Designing a minibinder against an Arcicella LytTr domain

The target was a LytTr DNA-binding domain-containing protein from Arcicella, or possibly one domain of it.

Target sequence: MQKTIANLFGMPLILGNKVKYYTNEILYFEGDINYTWIHFKSGQSKIVAHTLLFIQQKTESENFTRISRKHLVNRKFIVEVGSDYVVLANKTVLPIARRRRRNFLLGE

The site combined strand residues, including Lys18, Trp37, Lys46 and Ile47, with loop residues such as Gly16, Asn17, Asn34, Tyr35 and Ala49. The binder, a helical protein of 78 residues, faced it with its second and third helices.

Starting binder: SPMYDALLRGYREVKDFLDANKDKLSDENVNNFKAALAVMQHFIDGGPPADTPEAQRKMRIALELVAEYKDWGKRLMQ

The predicted pose of the binder on its target:
Amino acid sequence: MQKTIANLFGMPLILGNKVKYYTNEILYFEGDINYTWIHFKSGQSKIVAHTLLFIQQKTESENFTRISRKHLVNRKFIVEVGSDYVVLANKTVLPIARRRRRNFLLGE
Amino acid sequence: SPMYDALLRGYREVKDFLDANKDKLSDENVNNFKAALAVMQHFIDGGPPADTPEAQRKMRIALELVAEYKDWGKRLMQ
Repeated sequence: MQKTIANLFGMPLILGNKVKYYTNEILYFEGDINYTWIHFKSGQSKIVAHTLLFIQQKTESENFTRISRKHLVNRKFIVEVGSDYVVLANKTVLPIARRRRRNFLLGE
Repeated sequence: SPMYDALLRGYREVKDFLDANKDKLSDENVNNFKAALAVMQHFIDGGPPADTPEAQRKMRIALELVAEYKDWGKRLMQ
């Protein structure tokens, strides 16, 4: 396996006012009208003035999977996959949208 | 509501900064400020927060956004 900063911290993601975020610290993103919540492993949350679609595009080559209109989830922190939900490493439970279940469960 | 009043003041401060300095800023930076102001406006349009822990928490996070962009504005002018 390659020895990179990505293996230790995840890829740097630069958002908002040029603030750098490391994807290994992010459990999931939660979209709202014109802003997105970043939910960290620490349990802290922060908003950024970007849509969830914008963030999905910026993380397209990373281990993030869109599971609903509201949720873009870091696959590295999924510890359980149910029929219509995922459980994250911090025990947060998020619903999988009906239309997205097939792709997610089949590894898409 | 003291937090809502702070949000209104912070919004004005960030907006006034942008209006006064946009000719000195890159288009990318101007657009970032405009996006943040739109988010602040969204929270302003929601009115003073209800007296519940969740509504108060959301307002505090909106104030963190204000503080972030006030600080960034200062750094850009340094």

All structures and outcomes here came from prediction, and real binding may differ. Each design was made from the best design so far and compared with it.

The first substitution, A35I, changed a second-helix alanine that grazed the target's Ala49. The design ranked worse. No reliable pose emerged, though a branched side chain may have been too bulky here.

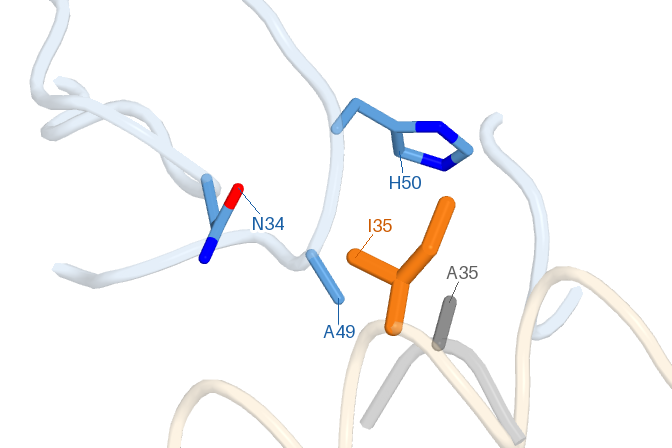
A35I is shown near target Asn34, Ala49 and His50, with the old side chain gray, the new one orange and target residues blue. Throughout, dashed lines are the polar contacts of just the one model drawn; some don't hold up in repeat predictions, and the text doesn't count them.

E68T replaced a third-helix glutamate that hydrogen-bonded to and rested against target Asn17 and formed a salt bridge with Lys46. Computed binding went down sharply. The binder could not be placed with confidence; threonine was probably too short to reach those partners.

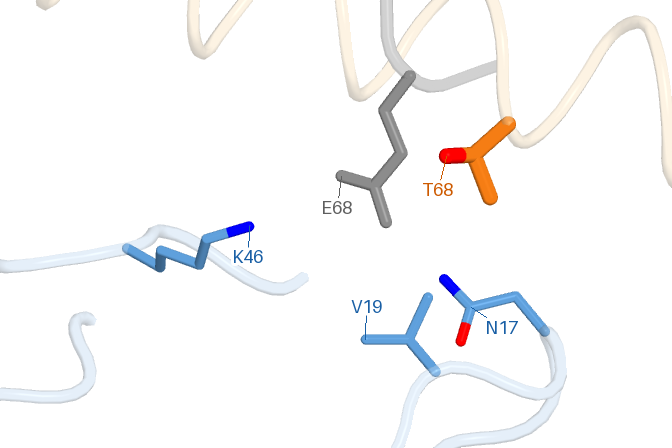
E68T is shown with target Asn17, Val19 and Lys46.

Next, Y69N removed a third-helix ring that lay against target Asn17. Predicted affinity was much lower. The pose was uncertain, but a small amide presumably could not supply the ring's broad packing surface.

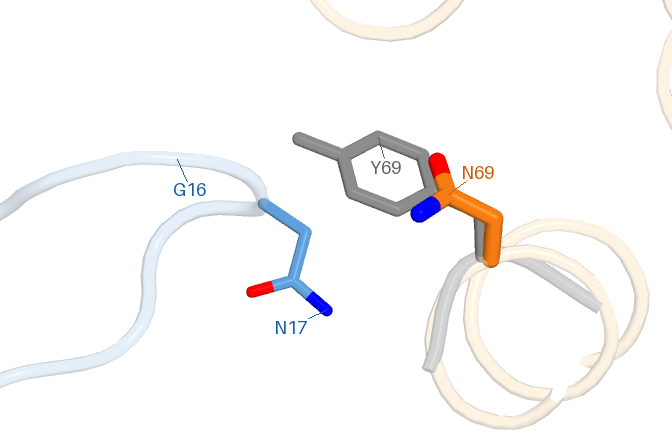
Y69N, laid onto the earlier pose, is shown with target Gly16 and Asn17.

M40F altered a second-helix methionine with no consistent target contact. It was predicted to boost binding greatly and was carried forward. The phenylalanine made no lasting contact either, but binder Arg57 gained a hydrogen bond to target Ser45, and binder Ile61 now touched Lys46. The effect was probably indirect, perhaps through packing between the binder's helices.

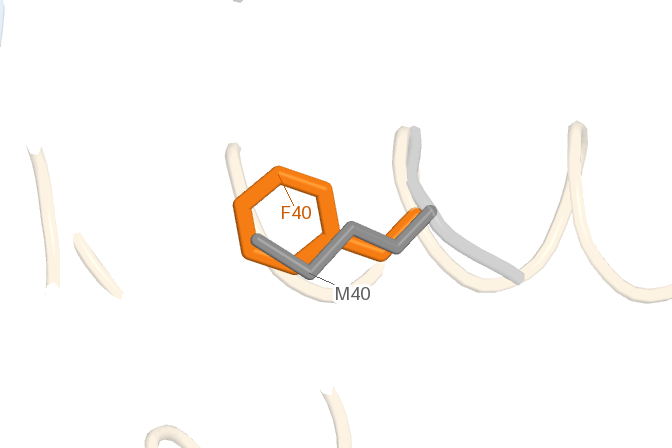
M40F is shown with no target residue close enough to draw.

R75A shortened a third-helix arginine that only brushed target Asn17. This was predicted to be harmful. Alanine made no persistent contact, so even that light touch may have been useful.

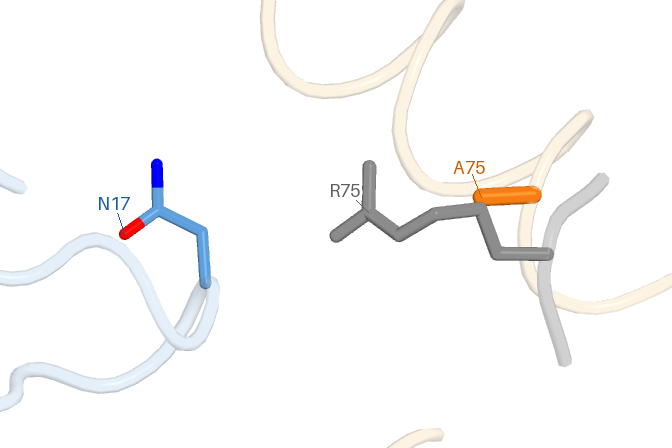
R75A is shown with target Asn17.

One design paired A35W with E68D, changing the alanine beside target Ala49 and the glutamate linked to Asn17 and Lys46. It ranked far worse and had no dependable pose. Tryptophan's bulk or aspartate's shorter reach could have been responsible, both in keeping with the earlier substitutions at these positions.

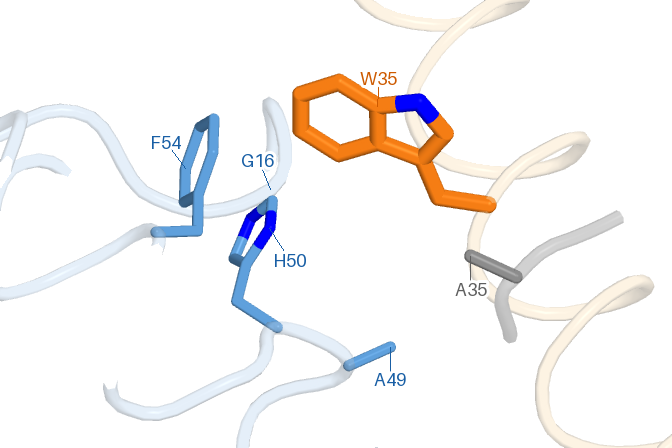
A35W is shown with target Gly16, Ala49, His50 and Phe54.

I61F and W72Q came together on the third helix, where the isoleucine touched target Trp37, Lys46 and Ile47 and the tryptophan covered Asn17 and Lys18. The pair was predicted to diminish binding severely. With the pose unresolved, crowding at 61 and loss of the ring at 72 were both plausible causes.

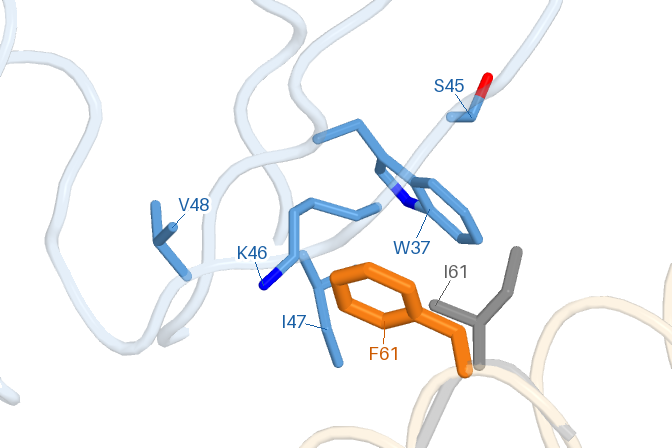
I61F, laid onto the earlier pose, is shown with target Trp37, Lys46 and Ile47.

N32Q and L65P replaced a second-helix asparagine hydrogen-bonded to the backbone of target Gly16 and a third-helix leucine resting on Ile47. Computed binding fell steeply, and no trustworthy pose was found. Proline tends to break helices, and glutamine may have overshot the backbone, but their effects were not separated.

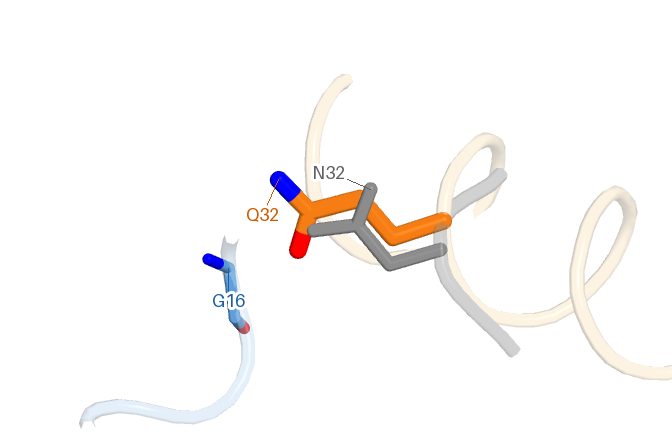
N32Q is shown with target Gly16.

R57F and W72F changed the third-helix arginine bonded to target Ser45 and the tryptophan over Asn17 and Lys18. Predicted affinity was higher, and both were kept. Binder Phe57 packed against target Trp37, Phe72 preserved the tryptophan's contacts, and binder Arg75 gained a hydrogen bond to the Asn17 backbone. Ring packing on Trp37 may have helped, although neither substitution was tested alone.

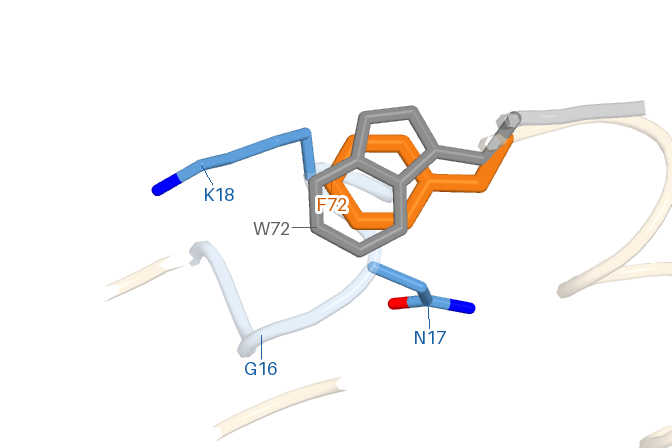
W72F is shown with target Gly16, Asn17 and Lys18.

I61A trimmed the isoleucine lying against target Trp37, Lys46 and Ile47. The design ranked better and became the best design so far. Alanine still touched Trp37 and Ile47, though no longer Lys46. With binder Phe57 one helical turn away, a small side chain may have let the helix settle more comfortably.

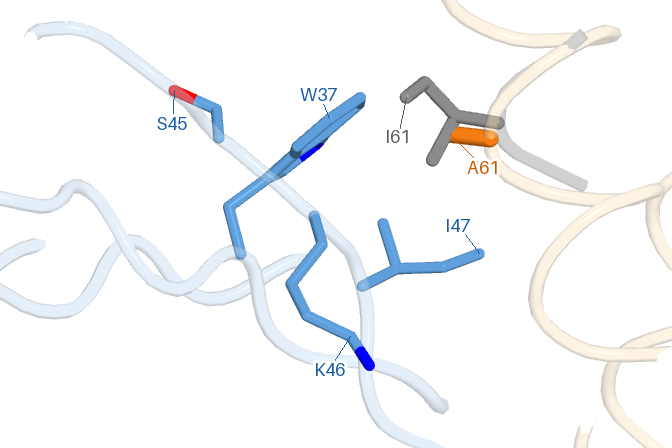
I61A is shown with target Trp37, Ser45, Lys46 and Ile47.

E68H and R75D replaced the glutamate linked to target Asn17 and Lys46 and the arginine bonded to the Asn17 backbone. Together they were predicted to be very harmful. Histidine only skimmed target Asn17 and Val19, and aspartate hardly reached Lys18. Elsewhere, binder Glu28 lost its salt bridge to Lys18, Asn32 its packing on Gly16, and Ala38 its backbone hydrogen bond to Asn34. Removing both polar links to Asn17 may have loosened the wider interface.

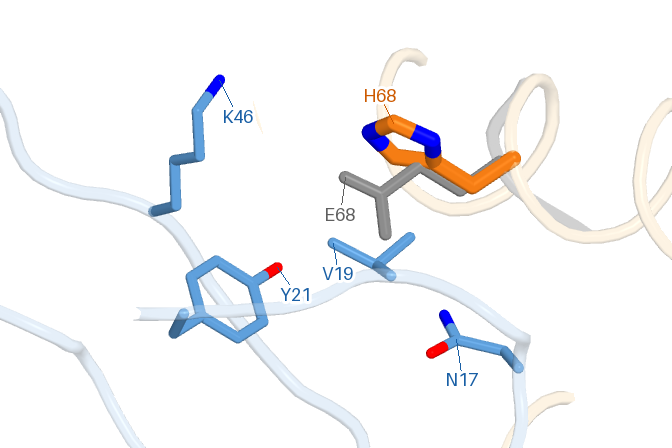
E68H is shown with target Asn17, Val19, Tyr21 and Lys46.

F72K exchanged the ring over target Asn17 and Lys18 for a flexible, positive side chain. Computed binding went far down. The lysine touched only Asn17, while binder Glu28 lost Lys18 and binder Asn32 lost Gly16. This suggested that a ring supported the neighboring contacts, and that positive charge was unwelcome beside Lys18.

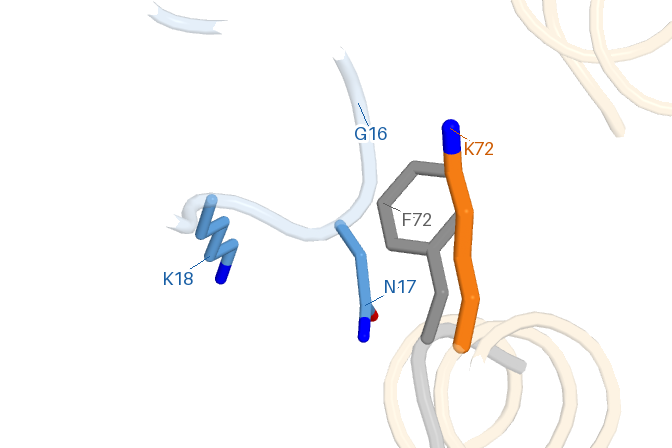
F72K is shown with target Gly16, Asn17 and Lys18.

L65I swapped the leucine on target Ile47 for its isomer. Predicted affinity dropped greatly. The isoleucine kept Ile47 and also reached target Val48, so the contacts did not explain the loss. Branching close to the backbone may have suited the helix or the surface poorly.

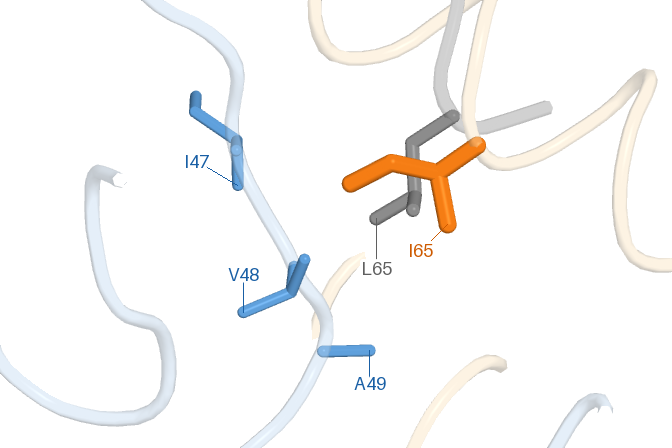
L65I is shown with target Ile47, Val48 and Ala49.

E13R and E68Q changed a first-helix glutamate without regular target contact and the glutamate linked to target Asn17 and Lys46. The pair was predicted to be harmless but no real gain, and was not kept. Binder Arg13 made no stable contact, while Gln68 retained the Asn17 hydrogen bond and packed on target Val19. Binder Glu64 took over the salt bridge to Lys46, and Glu28 lost its bridge to Lys18. Length and hydrogen bonding thus seemed more important than charge at 68, at least with another acid nearby.

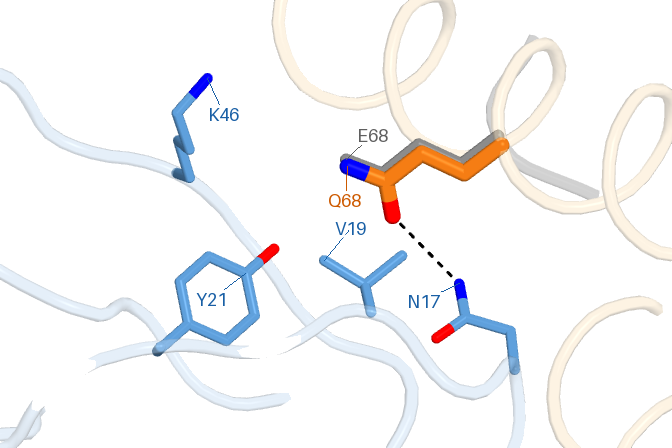
E68Q is shown with target Asn17, Val19, Tyr21 and Lys46.

V39M lengthened a second-helix valine nestled against target Asn34, Tyr35 and Ala49. The design ranked much worse. Methionine added target Ile47 to those contacts and binder Leu65 gained Val48 and Ala49, but binder Ala38 lost its backbone hydrogen bond to Asn34. The longer side chain may have pushed the helix away from that loop.

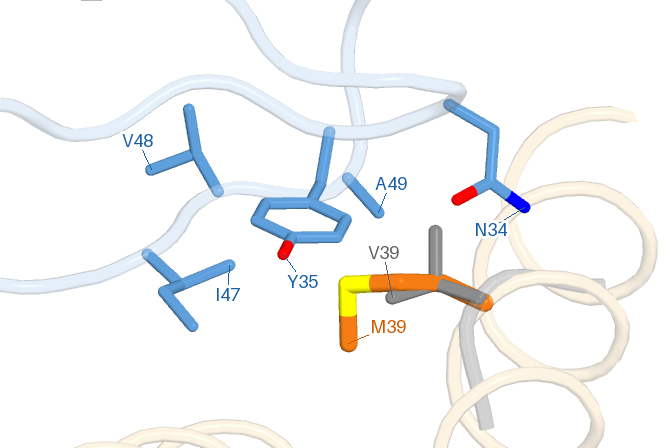
V39M is shown with target Asn34, Tyr35, Ile47 and Ala49.

A38K altered the second-helix alanine whose backbone bonded to target Asn34. Computed binding was about unchanged, and the alanine stayed. Lysine kept the bond, probably because it did not depend on the side chain.

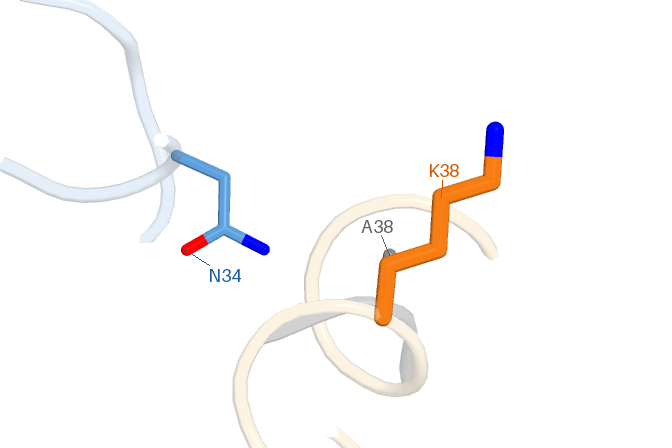
A38K is shown with target Asn34.

The best design overall carried M40F, R57F, I61A and W72F. It ranked far better than the start, with a confidently predicted interface.

Final binder: SPMYDALLRGYREVKDFLDANKDKLSDENVNNFKAALAVFQHFIDGGPPADTPEAQFKMRAALELVAEYKDFGKRLMQ

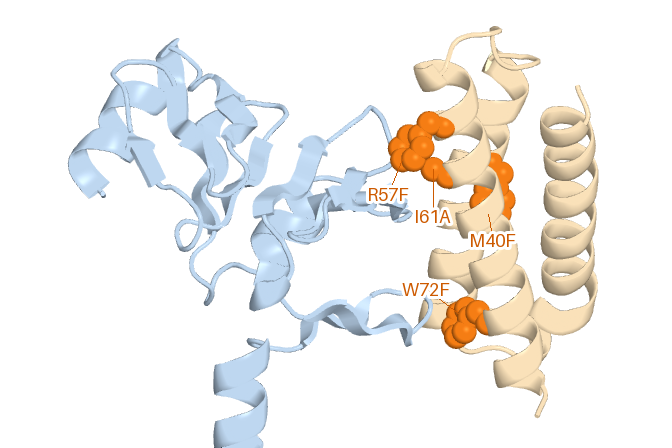
The final complex shows the target in pale blue, the binder in pale orange and the changed side chains as orange spheres.

Around target Gly16, Asn17 and Lys18, the predictions favored aromatic rings at binder positions 69 and 72, a long hydrogen-bonding side chain at 68 and arginine at 75. Binder Glu28 and Asn32 added polar contacts there, and an acid at 68 or 64 paired with target Lys46. Across target Tyr35, Trp37, Ile47 and Ala49, they favored closely fitted hydrophobic side chains: valine at 39, alanine at 61 and leucine at 65, alongside Phe57 and the unvaried His42, Phe43 and Lys58. Phenylalanine at 40 was also favored, apparently indirectly. They argued against bulk at 35 or 39, isoleucine at 65, a short side chain at 68 and losing either ring beside target Asn17.